Client: My target is the NMCC_0638 family (lipo)protein from Methylibium sp., or possibly one domain of it: MAGIASAQRAEPVFTVPPAAVLDDADVAPRSEAQQRAEDAIALFRSVCADAPGETTAQVDRALAAGLRPHAGEGGSDADALLGGSPGQVFAPPGRGAVLQVALAENGRCTVWAERAEGPAVKAGFAGVIDTLRARGAKVRVIGERIVERGGSWRQQSAFEVRDEHGARSFDAVTLLAERPGMQVLSSAPRGAGSRTVKP

The starting nanobody, numbered sequentially along the chain, is: QVQLQESGGGLVQAGGSLRLSCAASGSVGSIRIQGWYRQAPGKEREFVAGINSDGRVEYADSVKGRFTISRDNDTVYLQMNSLKPEDTAVYYCAAQLPGDQDQPFSFLYWGQGTQVTVSS

Computed backbone of the complex, before any changes:
Amino acid sequence: MAGIASAQRAEPVFTVPPAAVLDDADVAPRSEAQQRAEDAIALFRSVCADAPGETTAQVDRALAAGLRPHAGEGGSDADALLGGSPGQVFAPPGRGAVLQVALAENGRCTVWAERAEGPAVKAGFAGVIDTLRARGAKVRVIGERIVERGGSWRQQSAFEVRDEHGARSFDAVTLLAERPGMQVLSSAPRGAGSRTVKP
Amino acid sequence: QVQLQESGGGLVQAGGSLRLSCAASGSVGSIRIQGWYRQAPGKEREFVAGINSDGRVEYADSVKGRFTISRDNDTVYLQMNSLKPEDTAVYYCAAQLPGDQDQPFSFLYWGQGTQVTVSS
Repeated sequence: MAGIASAQRAEPVFTVPPAAVLDDADVAPRSEAQQRAEDAIALFRSVCADAPGETTAQVDRALAAGLRPHAGEGGSDADALLGGSPGQVFAPPGRGAVLQVALAENGRCTVWAERAEGPAVKAGFAGVIDTLRARGAKVRVIGERIVERGGSWRQQSAFEVRDEHGARSFDAVTLLAERPGMQVLSSAPRGAGSRTVKP
Repeated sequence: QVQLQESGGGLVQAGGSLRLSCAASGSVGSIRIQGWYRQAPGKEREFVAGINSDGRVEYADSVKGRFTISRDNDTVYLQMNSLKPEDTAVYYCAAQLPGDQDQPFSFLYWGQGTQVTVSS
């Protein structure tokens, strides 16, 4: 990449004025997939975005959301959800682990979502970033790309956020169409296994 | 570098059709993915359709069965049939070059957009 990836591109012009879109007349019944997207974003905001580096608070918020510690099988699902790092995974009790939280010891905080409406997850993730910007954070776009593998089409979006909590990377990998598959929302302190995008 | 120019937008009545074109120039031999996105006022830019170098395609659920993406050399087309007022947006062509293994991010390159307006 001639790339210095951070400098290339596209000018981000994606500020959505939610008040103009969310009149009372738009309160229609939502699909299950859209509700799961909203739940994934709420979980990511509460556990990851709003409590960075505060492991006790992150655990408390995951528990308050109804998730419970997940005792992974010897190096199987828990390791994958943690990206091979030590840490803890939280999942709903019972079947259908649709939303899970992975808290790595290196500070990476990840929400894994299945069967959520991909465009809604992407829009909600942008909303988390917009909220941080509105609170005074400095936000830089690291990159945006399509990830296509074996017919599976996803979009990855990455931002660097600087505020009173320091520099953090925020990444989302969302489905471009409704398909089976995992979607990912993640935040990490700079240097915690996040790819640093050189300009 | 790659430069993209959209054309073919306009005003059309609901139920009508439009065909958008995206001509690519510059280092076009390296393009791995081309596609279309759209942005309606007050909304996030959303994926519409994509085509990779192998000819595989993907569509957003909201346009499946109505829109068709195709490619002829360096030009990508979006045939839009059975248009609805909710298809009203600025449509952007996008292209992605391959990243190397040491640089996993590659940026989407964007055109300047072409307006599509679907009236009732």

Consultant: All structures and effects here are computed, with outcomes judged from interface scores rather than measured in experiments.

Client: What happens with R56S and F105I in the nanobody?

Consultant: That variant is far inferior by the score. In the starting design, R56 in CDR2 only grazes target E148 and W153, while F105 in CDR3 rests against target G143, R145, Q156 and A158. Isoleucine may cover that patch less well than a flat ring, but the variant has no reliable pose, and either substitution could be responsible.

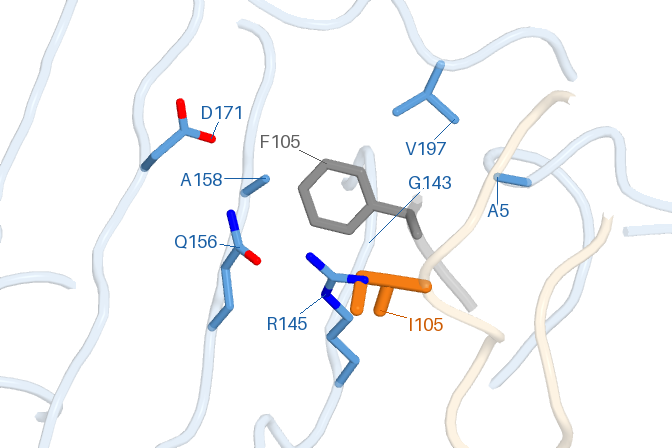
F105I laid onto the starting pose near target G143, R145, Q156 and A158, with the old side chain gray, the new one orange and target residues blue. The close-ups each come from a single predicted structure, whose polar contacts are dashed; some don't hold up in repeat predictions, and the text doesn't count them.

Client: How about G50E with F105L?

Consultant: By the score, it is much inferior to the start, and no dependable complex emerges. G50 in CDR2 lies just within reach of target W153, so glutamate may force bulk and charge into a tight space. Leucine keeps position 105 hydrophobic but gives up the ring.

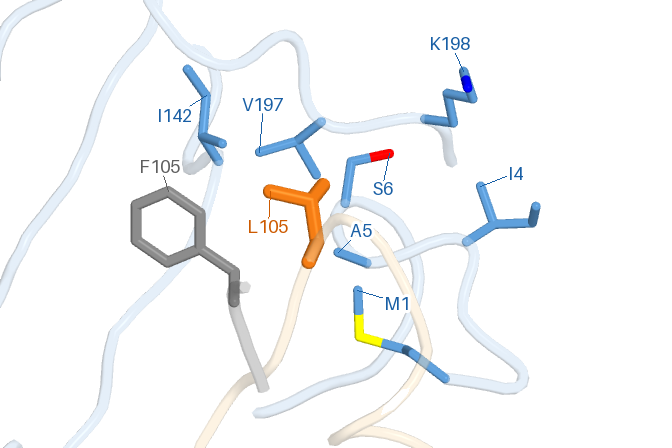
F105L laid onto the starting pose, with target I4, A5, I142 and V197.

Client: And F105Y with L108Q, both in CDR3?

Consultant: This is also far inferior by the score, with an uncertain pose. Tyrosine retains the ring and adds a hydroxyl. L108 packs against target E144 and shares a backbone hydrogen bond with it. Glutamine could in principle keep that bond, but it offers less hydrophobic surface to support it.

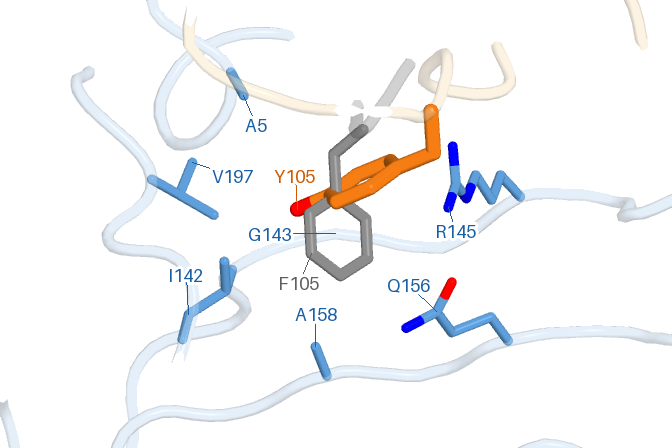
F105Y laid onto the starting pose, beside target G143, R145, Q156 and A158.

Client: What do N52L and E58L do in CDR2?

Consultant: They leave the variant inferior by a wide margin on the score. N52 hydrogen-bonds to target E148, E58 forms a salt bridge with target R179, and both lean on target W153. Leucine side chains can make neither polar interaction, which plausibly explains why the variant cannot be placed with confidence.

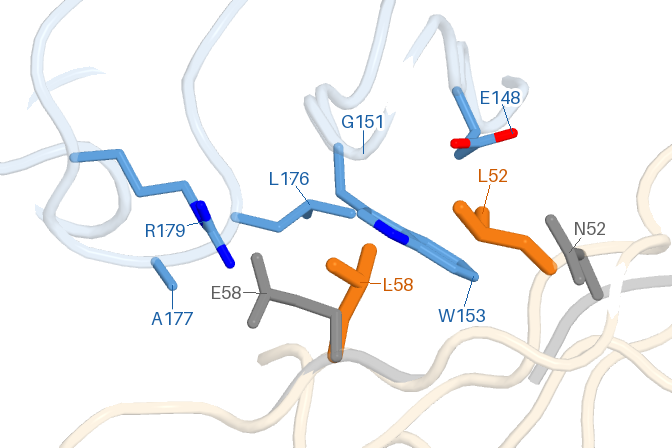
N52L and E58L laid onto the starting pose, around target E148, W153 and R179.

Client: What about S30R alone, in CDR1?

Consultant: It is superior by the score and becomes the current lead. Neither serine nor arginine makes a lasting contact with the target. The nanobody shifts its position, so the effect may be indirect, but the contacts do not explain it.

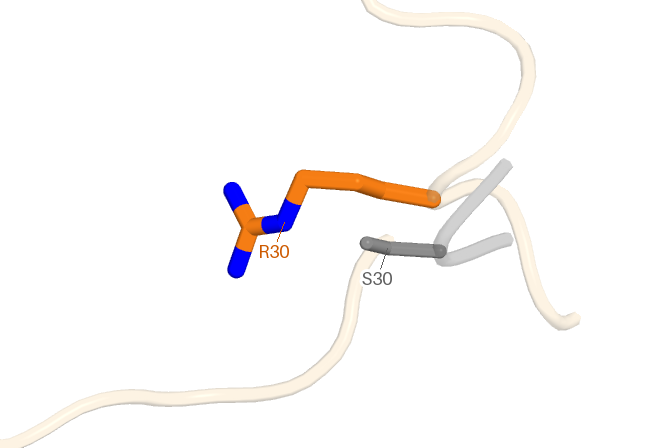
S30R, with no target residue close enough to be drawn.

Client: Suppose we add G50R and F105I.

Consultant: The result is far inferior to the current lead by the score, and its pose is unresolved. Arginine, like glutamate earlier, places a long charged chain where glycine just reaches target W153. Crowding is plausible, though F105I also removes the ring from the patch around target R145 and could account for the loss.

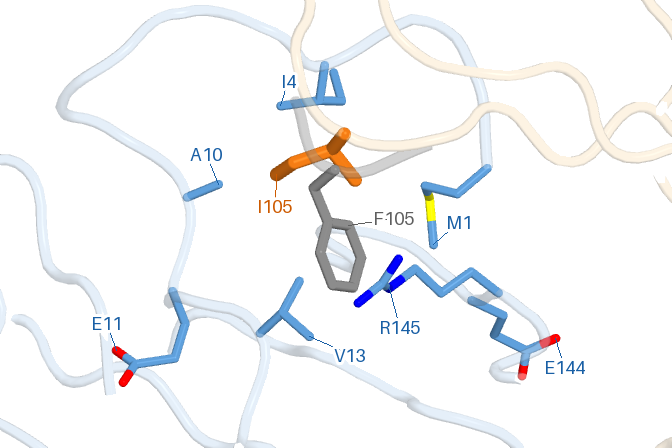
F105I laid onto the current lead's pose, near target V13, E144 and R145.

Client: How do L97P and F107E fare in CDR3?

Consultant: By the score they are greatly inferior, and no trustworthy pose results. L97 has no regular target contact, but proline restricts the backbone and might distort the loop. F107 lies against target I142 and G143, where glutamate would bring a negative charge close to target E144. The two effects cannot be separated.

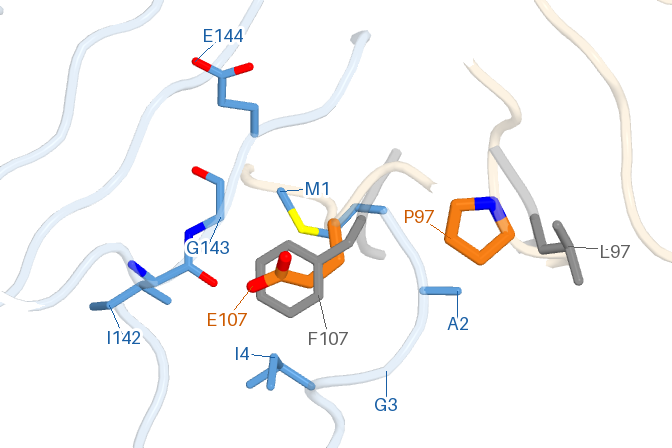
F107E and L97P laid onto the current lead's pose, with target I142, G143 and E144.

Client: And E58I with L97M?

Consultant: That pair is much inferior by the score, again without a credible pose. Methionine is a mild change at a position with no persistent target contact. I suspect isoleucine more, since it replaces a residue that packs against target W153 and A177 and cannot pair with target R179 as glutamate does.

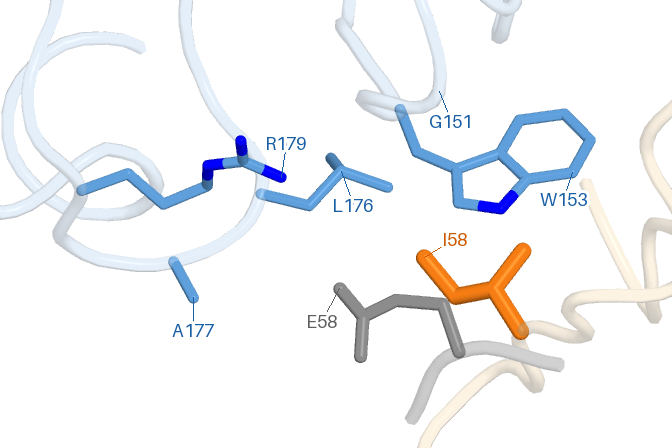
E58I, shown with target W153, L176, A177 and R179.

Client: What if E58I comes with D102M instead?

Consultant: The score puts it far inferior too, and its placement remains uncertain. D102 in CDR3 has no stable contact with the target. Similar losses with different partners strengthen the suspicion that the salt bridge to target R179 matters, although E58I is not tested alone.

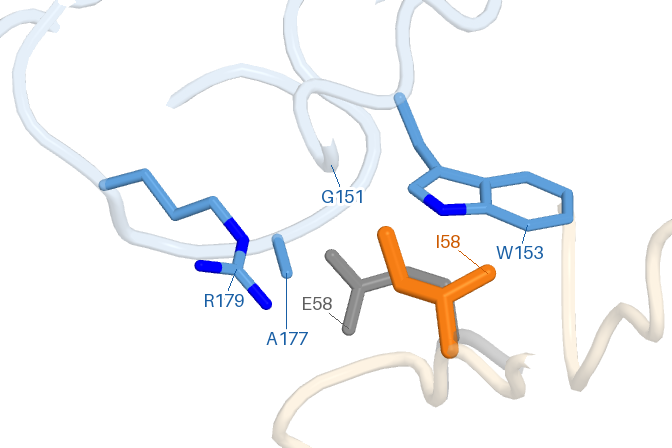
E58I laid onto the current lead's pose, near target W153, A177 and R179.

Client: What about N52S and E58D?

Consultant: This variant is heavily inferior by the score and has no convincing pose. Serine can still hydrogen-bond and aspartate is still negative, but both are shorter than the residues they replace. They may fall short of target E148 and R179 and cover less of W153, suggesting that reach matters as well as chemistry.

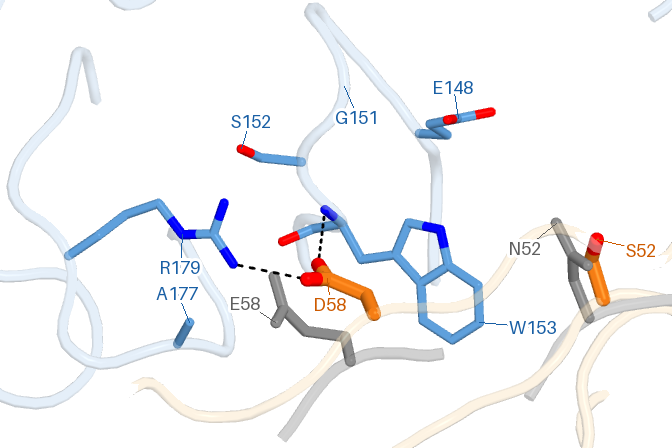
N52S and E58D, with target E148, W153 and R179.

Client: How does V57T with F107Q compare?

Consultant: It is superior by the score, so both substitutions join S30R in the current lead. In CDR2, threonine brushes target W153 just as valine does. Glutamine trades the packing of F107 on target I142 and G143 for light contact along I142 to R145, and the pose moves. Position 107 evidently need not be aromatic, and a neutral amide may suit the vicinity of target E144, but neither substitution can take the credit alone.

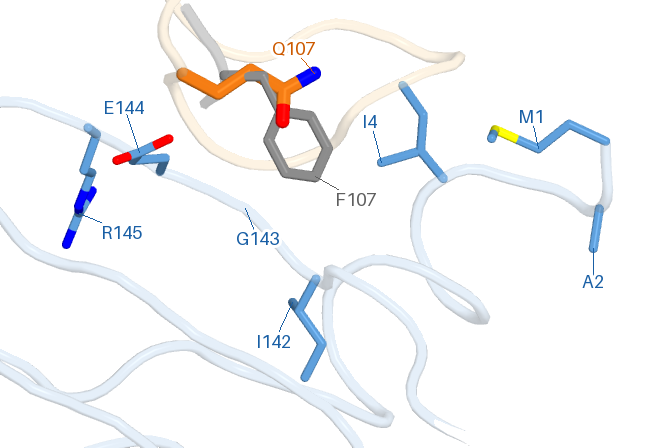
F107Q beside target I142, G143, E144 and R145.

Client: And R56F with L108W?

Consultant: By the score, that is far inferior to the current lead, with no well-defined pose. L108 now packs along target E144, R145 and I146 while keeping its backbone bond to E144. Tryptophan may be too large for such a close fit. R56F also removes a positive charge near target E148, which could contribute.

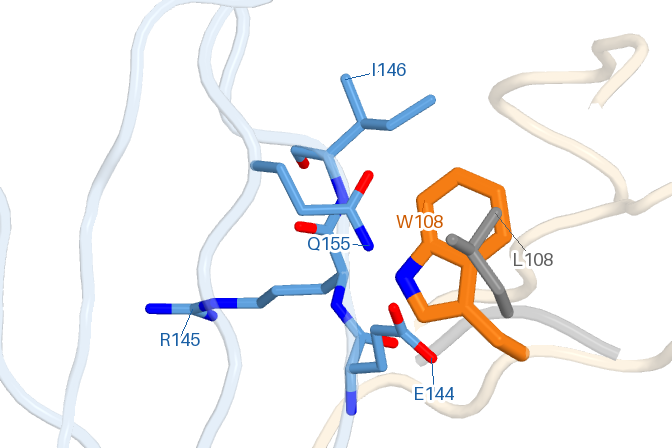
L108W laid onto the current lead's pose, against target E144, R145, I146 and Q155.

Client: What comes of G29P and F105E?

Consultant: The variant is superior by the score, and both carry into the current lead. After the pose shifts, F105 packs only on target I142. Glutamate instead hydrogen-bonds to the backbone of target F14, in a loop, and packs against that residue, as the nanobody's Q107 now does too. This new anchor may explain the gain. Position 29 in CDR1 makes no consistent target contact either way, though proline could help by stiffening its loop.

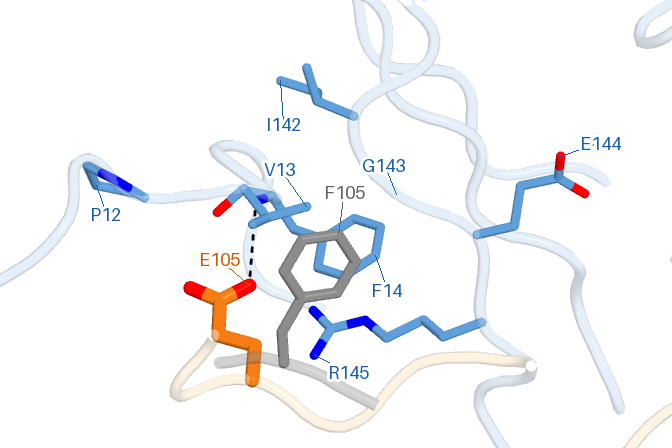
F105E with target P12, V13, F14 and I142.

Client: What about E105M and L108N?

Consultant: They are far inferior by the score. Methionine loses the hydrogen bond to target F14 and lies against E11 and P12 instead. Asparagine packs only on target R145, and the backbone bond to E144 disappears. Elsewhere, the nanobody's Q96 loses its bond to the target I146 backbone, and framework Y37 moves its packing from target Q155 to I146. A new backbone hydrogen bond from Q101 to target R145 apparently does not compensate.

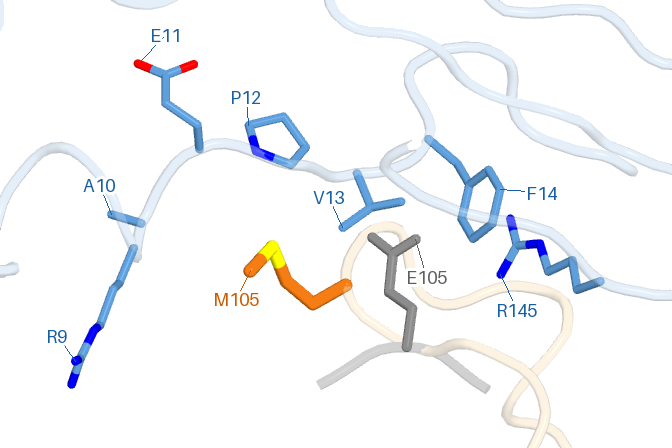
E105M near target E11, P12, V13 and F14.

Client: And L108Y by itself?

Consultant: That single substitution is greatly inferior by the score, and the pose becomes unreliable. Here the loss belongs to position 108. Considering the glutamine, tryptophan and asparagine variants too, I infer that leucine has the right size and hydrophobic shape to lie along target E144 to I146 while the backbones pair.

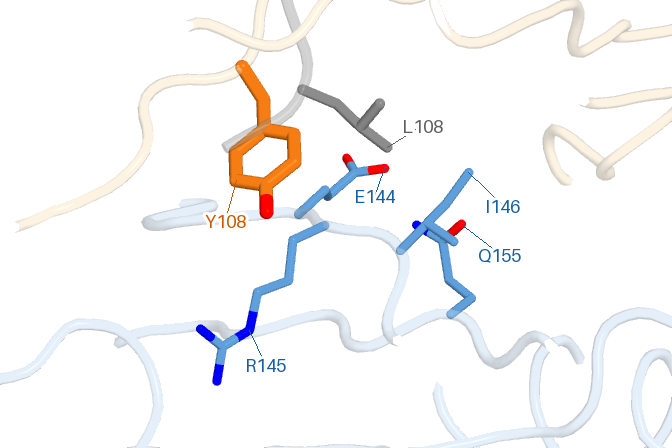
L108Y laid onto the current lead's pose, beside target E144, R145, I146 and Q155.

Client: How about G50E with E58D?

Consultant: By the score it is far inferior, with no secure pose. Glutamate at 50 may crowd target W153, while aspartate at 58 may no longer reach target R179. Both substitutions also appear in earlier inferior pairs, so the blame cannot be divided.

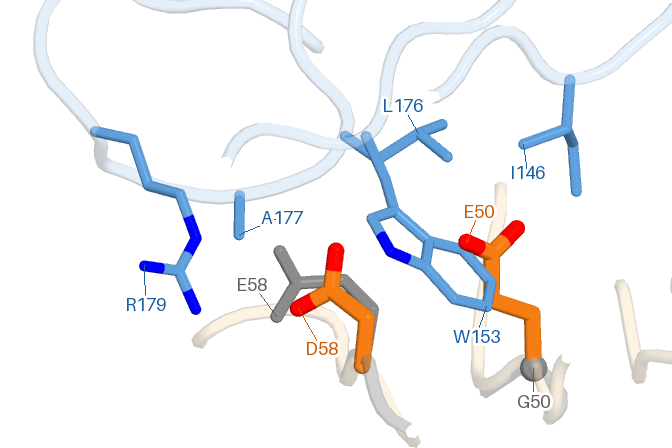
G50E and E58D laid onto the current lead's pose, with target I146, W153, L176 and R179.

Client: Which design comes out best overall?

Consultant: The one carrying G29P, S30R, V57T, F105E and F107Q. It is far superior to the start by the score, and its interface is predicted with confidence.

Its sequence is: QVQLQESGGGLVQAGGSLRLSCAASGSVPRIRIQGWYRQAPGKEREFVAGINSDGRTEYADSVKGRFTISRDNDTVYLQMNSLKPEDTAVYYCAAQLPGDQDQPESQLYWGQGTQVTVSS

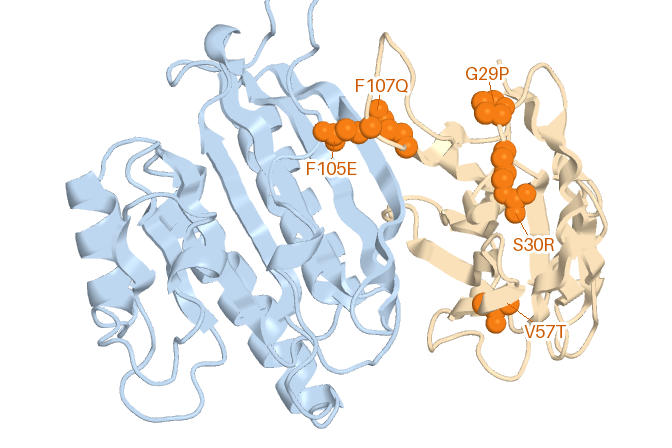
The whole final complex, with the target pale blue, the nanobody pale orange and side chains that differ from the start as orange spheres.

Client: So what does this target want from a binder?

Consultant: The predictions favor a CDR3 that pairs with the target strand from E144 to I146. Leucine at 108 supplies packing and a backbone bond, while Q96 hydrogen-bonds to the I146 backbone. Polar E105 and Q107 add contact with target F14.

Around target W153, they favor hydrophobic I33, a small G50, and polar side chains long enough to reach their partners: N52 for target E148 and E58 for target R179. The framework contributes too, with Y37 bonding to target Q155, F47 packing on I146 and L176, and D61 bonding to the E178 backbone, though substitutions there are untested. P29, R30 and T57 are worth keeping, despite having no clear contact role.

The predictions disfavor aromatic or amide side chains at 108, long charged ones at 50, and shorter or hydrophobic ones at 52 and 58. Of these warnings, only the one against tyrosine at 108 rests on a lone substitution; the rest are inferred from pairs.